# Exploring a minibinder's interface with a DUF1540 domain

A tyrosine in a short helix marked the binding site on this target, a DUF1540 domain-containing protein from Eubacteriales. Around it lay several glutamates and cysteines, and a loop with adjacent glycines.

Target sequence: MPNLSCSVYNCTHNDSKLCNRHTIDVSGGATKENTCCSSFIESSGTSNCSGSGSPETNIACKAHDCTYNEDCSCHADHVDVCSCGSACNCYETECHTYSKR

Starting minibinder, 94 residues: QYDFSHVNKPLLLRLIKKFEPKFTKHAEKIIEVFKKIKIDVEEGESGNIYLYIMNNQGELRTPPFDMKSKEDREELERRLRKLFRWAHYEVLNQ

This is the structural model for those sequences.
């Protein structure tokens, strides 16, 4: 399972750059900028739910042309999910680790 | 209850030409994707541009961009280019 660092600070699942979900979904492909975290949910306020406490996160990935994608699962050692500033929806996030085969 | 079936096509076309001119030949289809993913733009009385985005919980966000501000223009460009690129990807994969 990859170690996930997520800088999308206004996602309700974000806890100190960790994701509190066991599994996230990444969609898109062709380029890094055309990927997104489909599990993103905009936070309406301060929300720190108790999560796994672990950076290890299962990543189901539909970017089949990513070098790290094997059987719709991410096998990178480290994954970085980011956005340019605060995001309003998932289309404003991206998997920064994506690498085209 | 904002109606995304009637997005601001003239302003969207102008912004596509400005920020992603290589997508101009697909602009109509990109605008149709914006209707589906619930993205629109509006120009206000002061010359601000408002980006209308429906979030994943069905709540409308309308961040303003002061077009007299270099910081705001650059931020609007960054956000819209990301959204136009996503929509263009959807057009190419339909």
């Amino acid at each position: 399972m990859p170690n996930l660092s997520c800088s999308v600070y206004n996602c309700t699942h974000n806890d100190s750059k960790l994701c509190n979900r066991h599994t996230i979904d990444v969609s898109g492909g062709a380029t890094k900028e055309n990927t997104c975290c489909s599990s993103f949910i905009e936070s309406s306020g301060t929300s720190n739910c108790s999560g796994s406490g672990s950076p290890e996160t299962n990543i189901a990935c539909k970017a089949h042309d990513c070098t790290y994608n094997e059987d719709c699962s991410c096998h990178a050692d480290h994954v970085d999910v980011c956005s340019c500033g605060s995001a309003c929806n998932c289309y404003e996030t991206e998997c920064h680790t994506y690498s085209k085969r | 209850q904002y109606d995304f079936s009637h997005v601001n096509k003239p302003l969207l076309l102008r912004l596509i030409k400005k920020f992603e001119p290589k997508f101009t030949k697909h602009a109509e289809k990109i605008i149709e994707v914006f209707k589906k993913i619930k993205i629109d733009v509006e120009e206000g009385e002061s010359g601000n541009i408002y980006l209308y985005i429906m979030n994943n919980q069905g709540e409308l966000r309308t961040p303003p961009f002061d077009m007299k501000s270099k910081e705001d223009r650059e931020e609007l460009e960054r956000r819209l280019r990301k959204l136009f690129r996503w929509a263009h990807y959807e057009v190419l994969n339909q």

All structures and binding effects described here were computed, and none was measured in the laboratory. Each design was made from, and compared with, the best one so far, called the parent. Replacements always refer to the binder, whose third helix faced that tyrosine, the target's Tyr91.

## Design 1: N56V, Q57H and W86N

The predicted effect of N56V, Q57H and W86N was negative, and the parent stayed. The binder's Trp86 had rested against the target's Ser27, Gly28, Asn34, Thr35, Cys36 and Tyr91, a surface too broad for asparagine to cover. That loss was a plausible cause, but the variant could not be placed reliably, and the loop replacements may also have mattered.

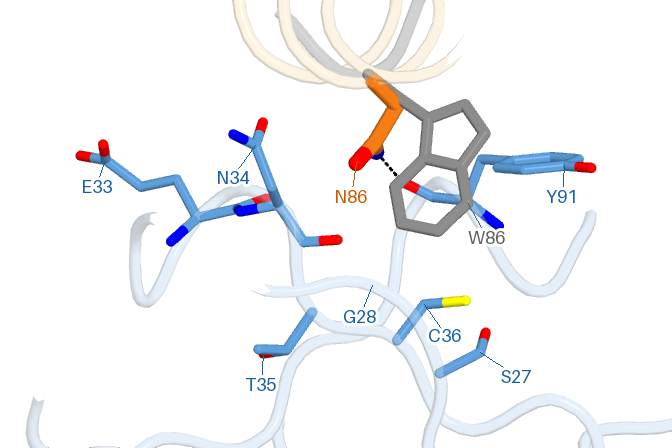
W86N near the target's Gly28, Asn34 and Tyr91, with the old side chain gray, the new one orange and target residues blue. Throughout, dashed lines are the polar contacts of just the one model drawn; some don't hold up in repeat predictions, and the text doesn't count them.

## Design 2: N56Q and R85S

With N56Q and R85S, the design was expected to be a stronger binder, and it became the parent. The binder's Asn56 had only grazed the target's Phe40, Asn89 and Cys90, whereas the longer glutamine settled against Asn89 and Cys90. In the third helix, serine traded arginine's faint contacts for a hydrogen bond to the target's Asn34. Either improved fit could have supplied the gain.

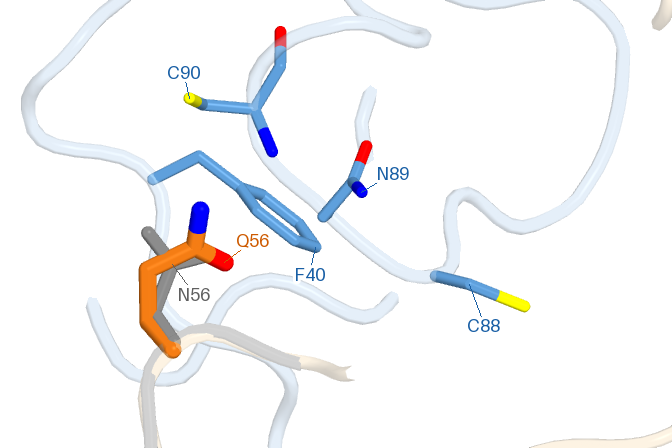
N56Q beside the target's Phe40, Cys88, Asn89 and Cys90.

## Design 3: I53E and L83I

Combining I53E with L83I was predicted to be damaging, so neither was kept. The binder's Ile53 had lain against the target's Cys88 and Asn89. Glutamate hydrogen-bonded to Asn89 but brought a negative charge close to the target's Glu92, a likely repulsion. Meanwhile, the binder's Ile83 made weaker contact with the target's Tyr91 than leucine had, and its Gln56 lost its packing.

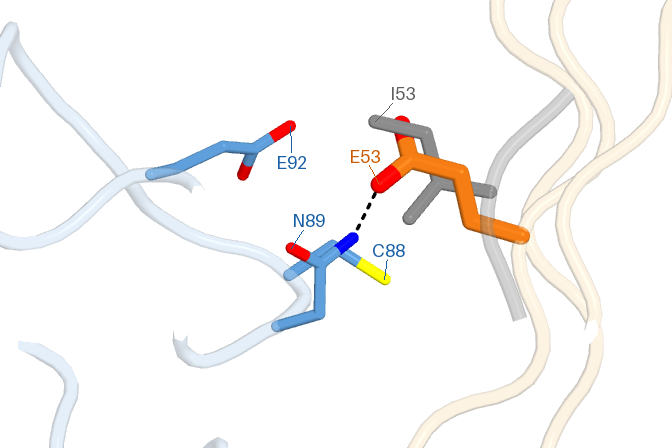
I53E with the target's Cys88, Asn89 and Glu92.

## Design 4: M54F and Y89M

M54F and Y89M had a strongly negative predicted effect and were dropped. No dependable binding arrangement emerged. In the parent, the binder's Met54 had been peripheral, while its Tyr89 covered the target's Gly28, Gly29, Ala30 and Asn34 and hydrogen-bonded to the Gly28 backbone. Glycines leave backbone exposed for a flat ring to lie on, a role methionine would probably fill poorly.

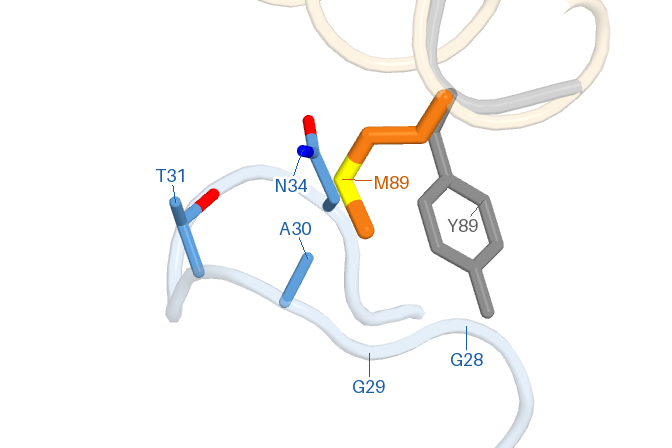
Y89M overlaid on the parent's pose, near the target's Gly28, Gly29, Ala30 and Asn34.

## Design 5: I53N and R79M

The design carrying I53N and R79M was expected to be a much weaker binder and was set aside. Methionine could not reproduce the salt bridge from the binder's Arg79 to the target's Glu92, and asparagine offered less nonpolar surface to the target's Cys88. Both explanations rested on the parent's contacts, since the variant's position was uncertain.

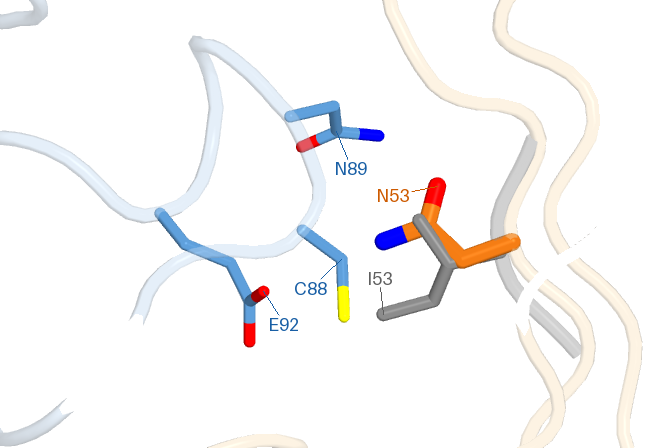
I53N superimposed on the parent's pose, beside the target's Cys88, Asn89 and Glu92.

## Design 6: F23K, S46D and E90L

Together, F23K, S46D and E90L were predicted to be highly advantageous, and all passed into the new parent. Binder positions 23 and 46 had no lasting target contact before or after, and Leu90 merely brushed the target's Tyr91. The binder's Gln56 and Trp86 even lost some packing. Removing a glutamate near an acidic site may have helped, but the contacts did not explain so large a gain.

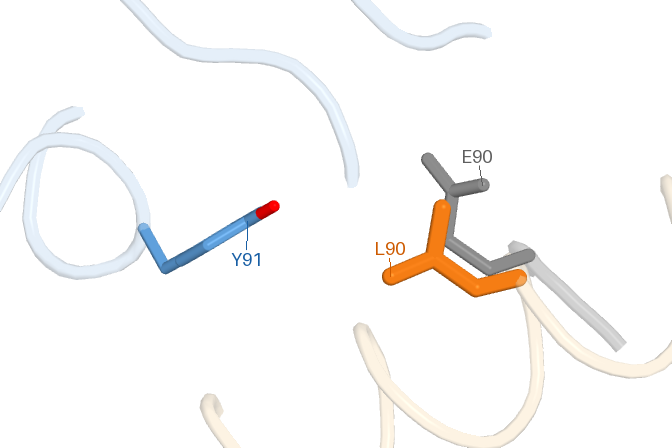
E90L and the target's Tyr91.

## Design 7: Y52L, L83K and W86I

For Y52L, L83K and W86I, the predicted effect was strongly negative, and the parent was retained. The complex could not be modelled with confidence. Besides its broad packing, the binder's Trp86 had hydrogen-bonded to the backbone of the target's Tyr91, which an isoleucine side chain cannot do. Lysine also put a charge where leucine had lightly met Tyr91. The binder's Tyr52 had made no persistent target contact.

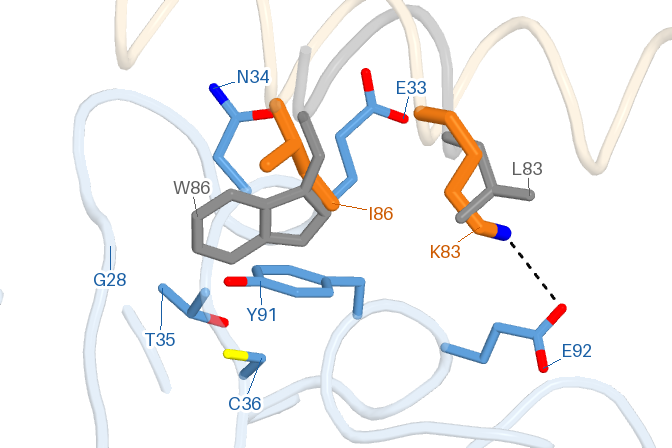
W86I and L83K among the target's Asn34, Thr35, Cys36, Tyr91 and Glu92.

## Design 8: R61Q, E75D and S85K

R61Q, E75D and S85K gave a design expected to be a far weaker binder, and it went no further. The binder's Gln61 still touched the target's Glu42 and Cys88, but arginine's salt bridge to Glu42 was gone. Lys85 kept only the backbone hydrogen bond to the target's Asn34, and Asp75 lost a marginal contact with its Cys84. New contacts from the binder's Gln56 and Gln57 apparently did not compensate.

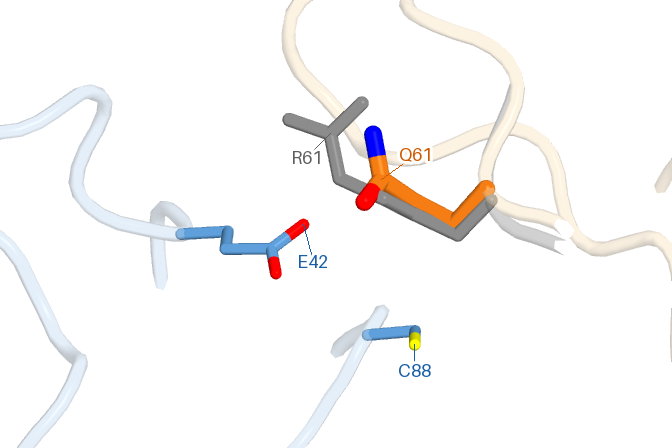
R61Q next to the target's Glu42 and Cys88.

## Design 9: R78W and R79E

R78W with R79E was predicted to be severely damaging, leaving the parent in place. The binder's Arg78 had leaned on the target's Cys84, and its Arg79 had paired with the target's Glu92. A rigid ring might have fitted poorly at the first position, while charge reversal could have turned attraction into repulsion at the second. No trustworthy complex was available to check either idea.

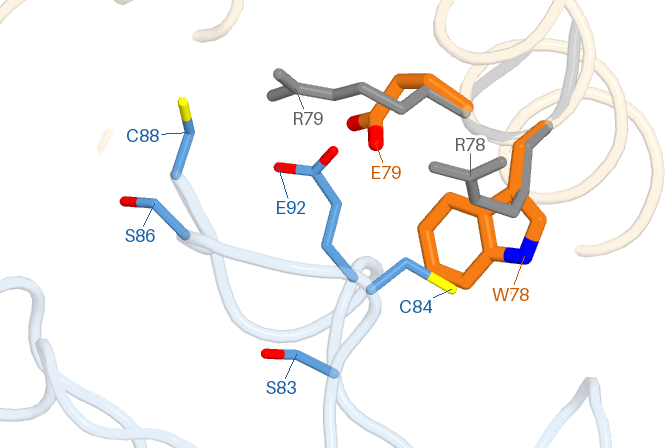
R78W and R79E laid onto the parent's pose, near the target's Cys84, Cys88 and Glu92.

## Design 10: I53E and K82I

Pairing I53E with K82I had a large negative predicted effect, and the pair was discarded. The binder's Lys82 had hydrogen-bonded to the backbones of the target's Glu33 and Thr93, lain along Glu92 and formed a salt bridge with Glu94. Isoleucine lacked the amino group for those polar interactions. The variant's placement was unresolved, and Glu53, present in an earlier setback, may have contributed.

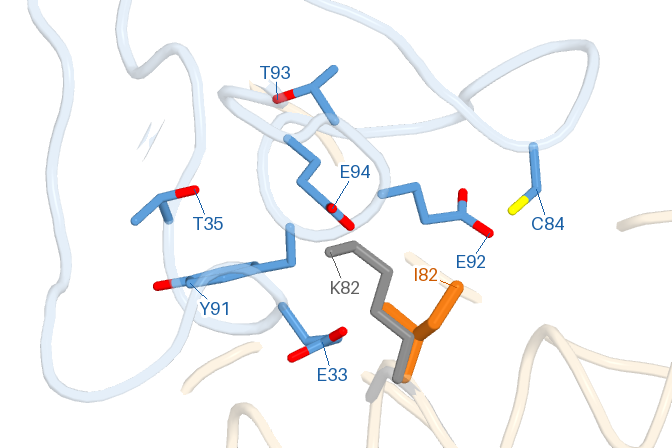
K82I overlaid on the parent's pose, with the target's Glu33, Glu92, Thr93 and Glu94.

## Design 11: Q57R and R79Q

After Q57R and R79Q, the design was expected to be a much weaker binder and was not pursued. The binder's Arg57 exchanged contact with the target's Ile41 for packing on Ser44 and a hydrogen bond to the Glu42 backbone. Its neutral Gln79 only skimmed the target's Cys84 and Glu92. As in designs 5 and 9, the result was consistent with a need for positive charge opposite Glu92.

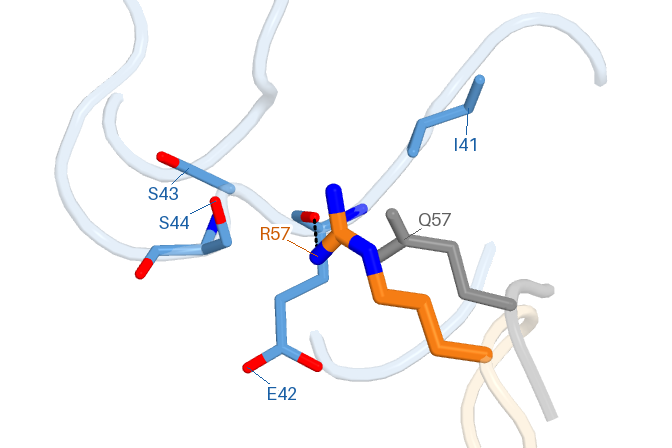
Q57R alongside the target's Ile41, Glu42, Ser43 and Ser44.

## Design 12: Q57H, S85Q and W86Y

The set Q57H, S85Q and W86Y was predicted to be damaging and did not displace the parent. The binder's His57 added a hydrogen bond to the target's Glu42 backbone, but Gln85 lost those to Asn34. Tyr86 preserved much of tryptophan's packing, yet lacked its contact with the target's Gly28 and its bond to the Tyr91 backbone. The binder's Lys82 also lost its salt bridge. A smaller aromatic ring seemed only a partial substitute.

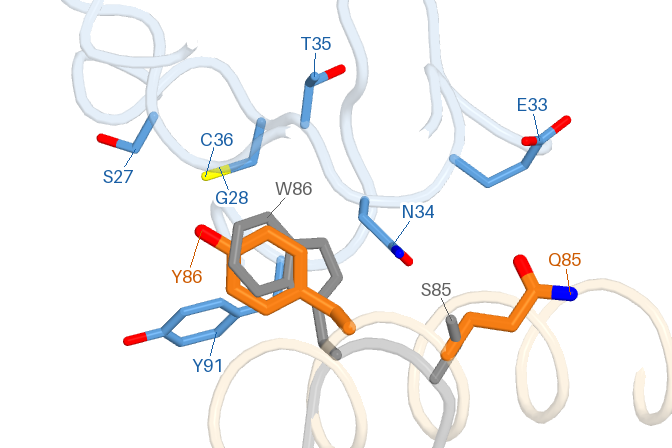
W86Y and S85Q facing the target's Gly28, Asn34, Thr35, Cys36 and Tyr91.

## Design 13: H26L and E71S

The predicted effect of H26L and E71S was positive, making this design the parent. Neither position held a consistent contact with the target before or after replacement, so the interface offered no direct explanation. Less negative charge or a subtle change in the binder's own fold were possibilities.

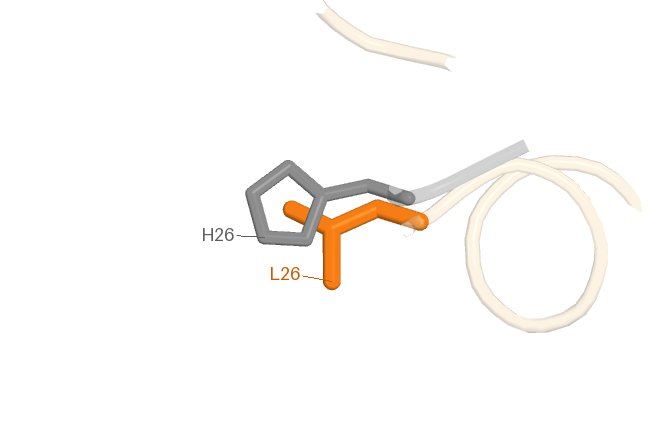
H26L, with no target residue close enough to be drawn.

## Design 14: Q56M and Y89N

Q56M and Y89N were predicted to be very damaging and were left behind. No reliable complex was obtained. The binder's Gln56 had packed against the target's Asn89, and its Tyr89 had spanned the target's glycine-rich loop. Asparagine can form hydrogen bonds, but it probably lacked the reach and flat surface to stand in for tyrosine.

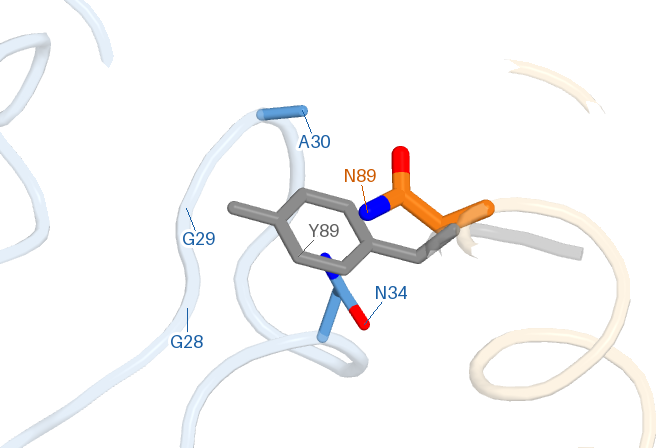
Y89N by the target's Gly28, Gly29, Ala30 and Asn34.

## Design 15: R61P and R79M

A far weaker binder was expected from R61P and R79M, so the parent stood. These replacements removed the arginines that had paired with the target's Glu42 and Glu92, respectively. Proline, lacking a backbone NH, might also have disrupted the binder's third strand. With no credible placement for the variant, these effects could not be separated.

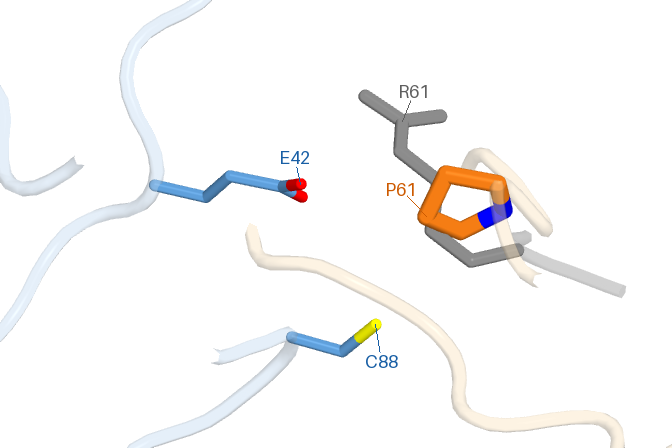
R61P superimposed on the parent's pose, near the target's Glu42 and Cys88.

## Design 16: I37V, Q57N and R78F

I37V, Q57N and R78F produced a strongly negative predicted effect, and none was adopted. The first two shortened side chains that had touched the target's Tyr91 and Ile41, respectively. The phenylalanine side chain could not supply the hydrogen bond that the binder's Arg78 had made to the target's Cys84 backbone. Any of these could have mattered, and the variant's own contacts remained uncertain.

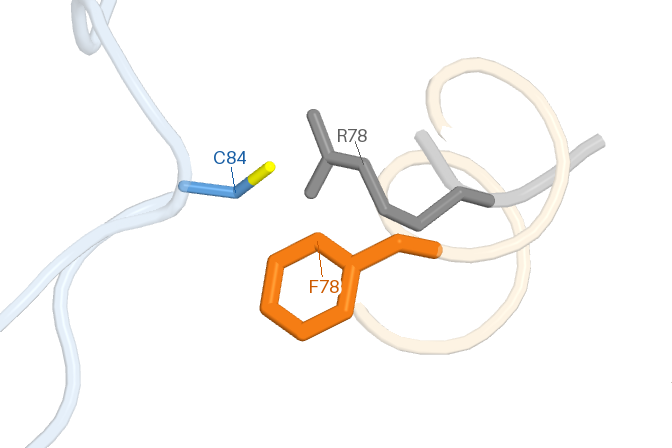
R78F beside the target's Cys84.

## Design 17: N55W and K82V

Introducing N55W and K82V was predicted to be highly damaging, and the parent was kept. The binder's Trp55 gave up asparagine's hydrogen bond to the target's Glu42 for contacts with Phe40, Asn89 and Cys90. Its neighbors Gln56 and Gln57 lost their packing, and Arg61 lost its salt bridge. Val82 retained none of lysine's polar interactions. The added bulk appeared to come at the expense of established contacts.

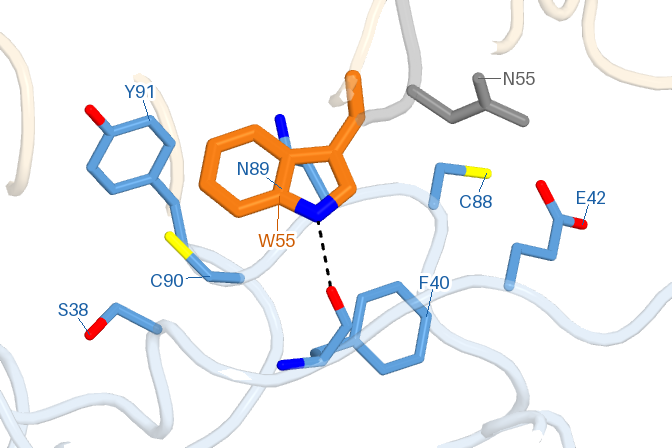
N55W among the target's Phe40, Glu42, Asn89 and Cys90.

## What the predictions favored at this target

Design 13 was the best overall. It carried F23K, H26L, S46D, N56Q, E71S, R85S and E90L, had a confidently modelled interface, and was expected to be a much stronger binder than the starting design.

Final sequence: QYDFSHVNKPLLLRLIKKFEPKKTKLAEKIIEVFKKIKIDVEEGEDGNIYLYIMNQQGELRTPPFDMKSKSDREELERRLRKLFSWAHYLVLNQ

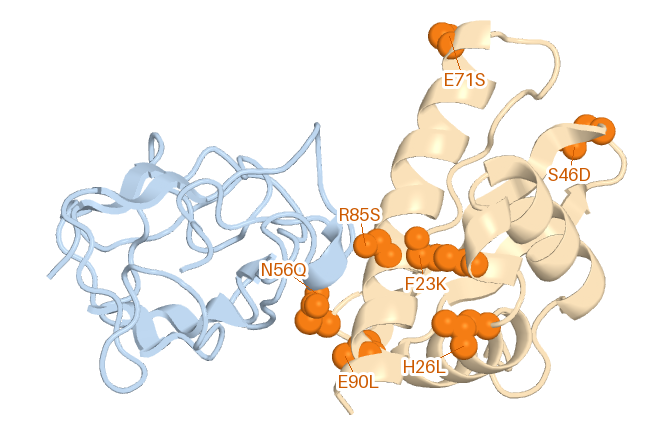
The final complex, with the target pale blue, the binder pale orange and side chains that differ from the start shown as orange spheres.

Because replacements always came in groups, each positional preference was an inference. The predictions favored large aromatic residues on the binder's third helix: Trp86 between the target's Asn34 to Cys36 stretch and Tyr91, and Tyr89 across its glycine-rich loop. Both combined packing with a hydrogen bond to target backbone.

They also favored long, positively charged side chains. The binder's Arg61, Arg79 and Lys82 paired with the target's Glu42, Glu92 and Glu94, respectively, while its Arg78 bonded to the Cys84 backbone. Around these, the preferred binder had nonpolar Ile37 and Ile53 for packing, polar Asn55, Gln56 and Gln57, and a small Ser85 hydrogen-bonding to the target's Asn34.

The changes to avoid, by these predictions, were shrinking the aromatic residues, removing those positive charges, placing an acid near the target's Glu92, and adding bulk at the cost of existing polar contacts.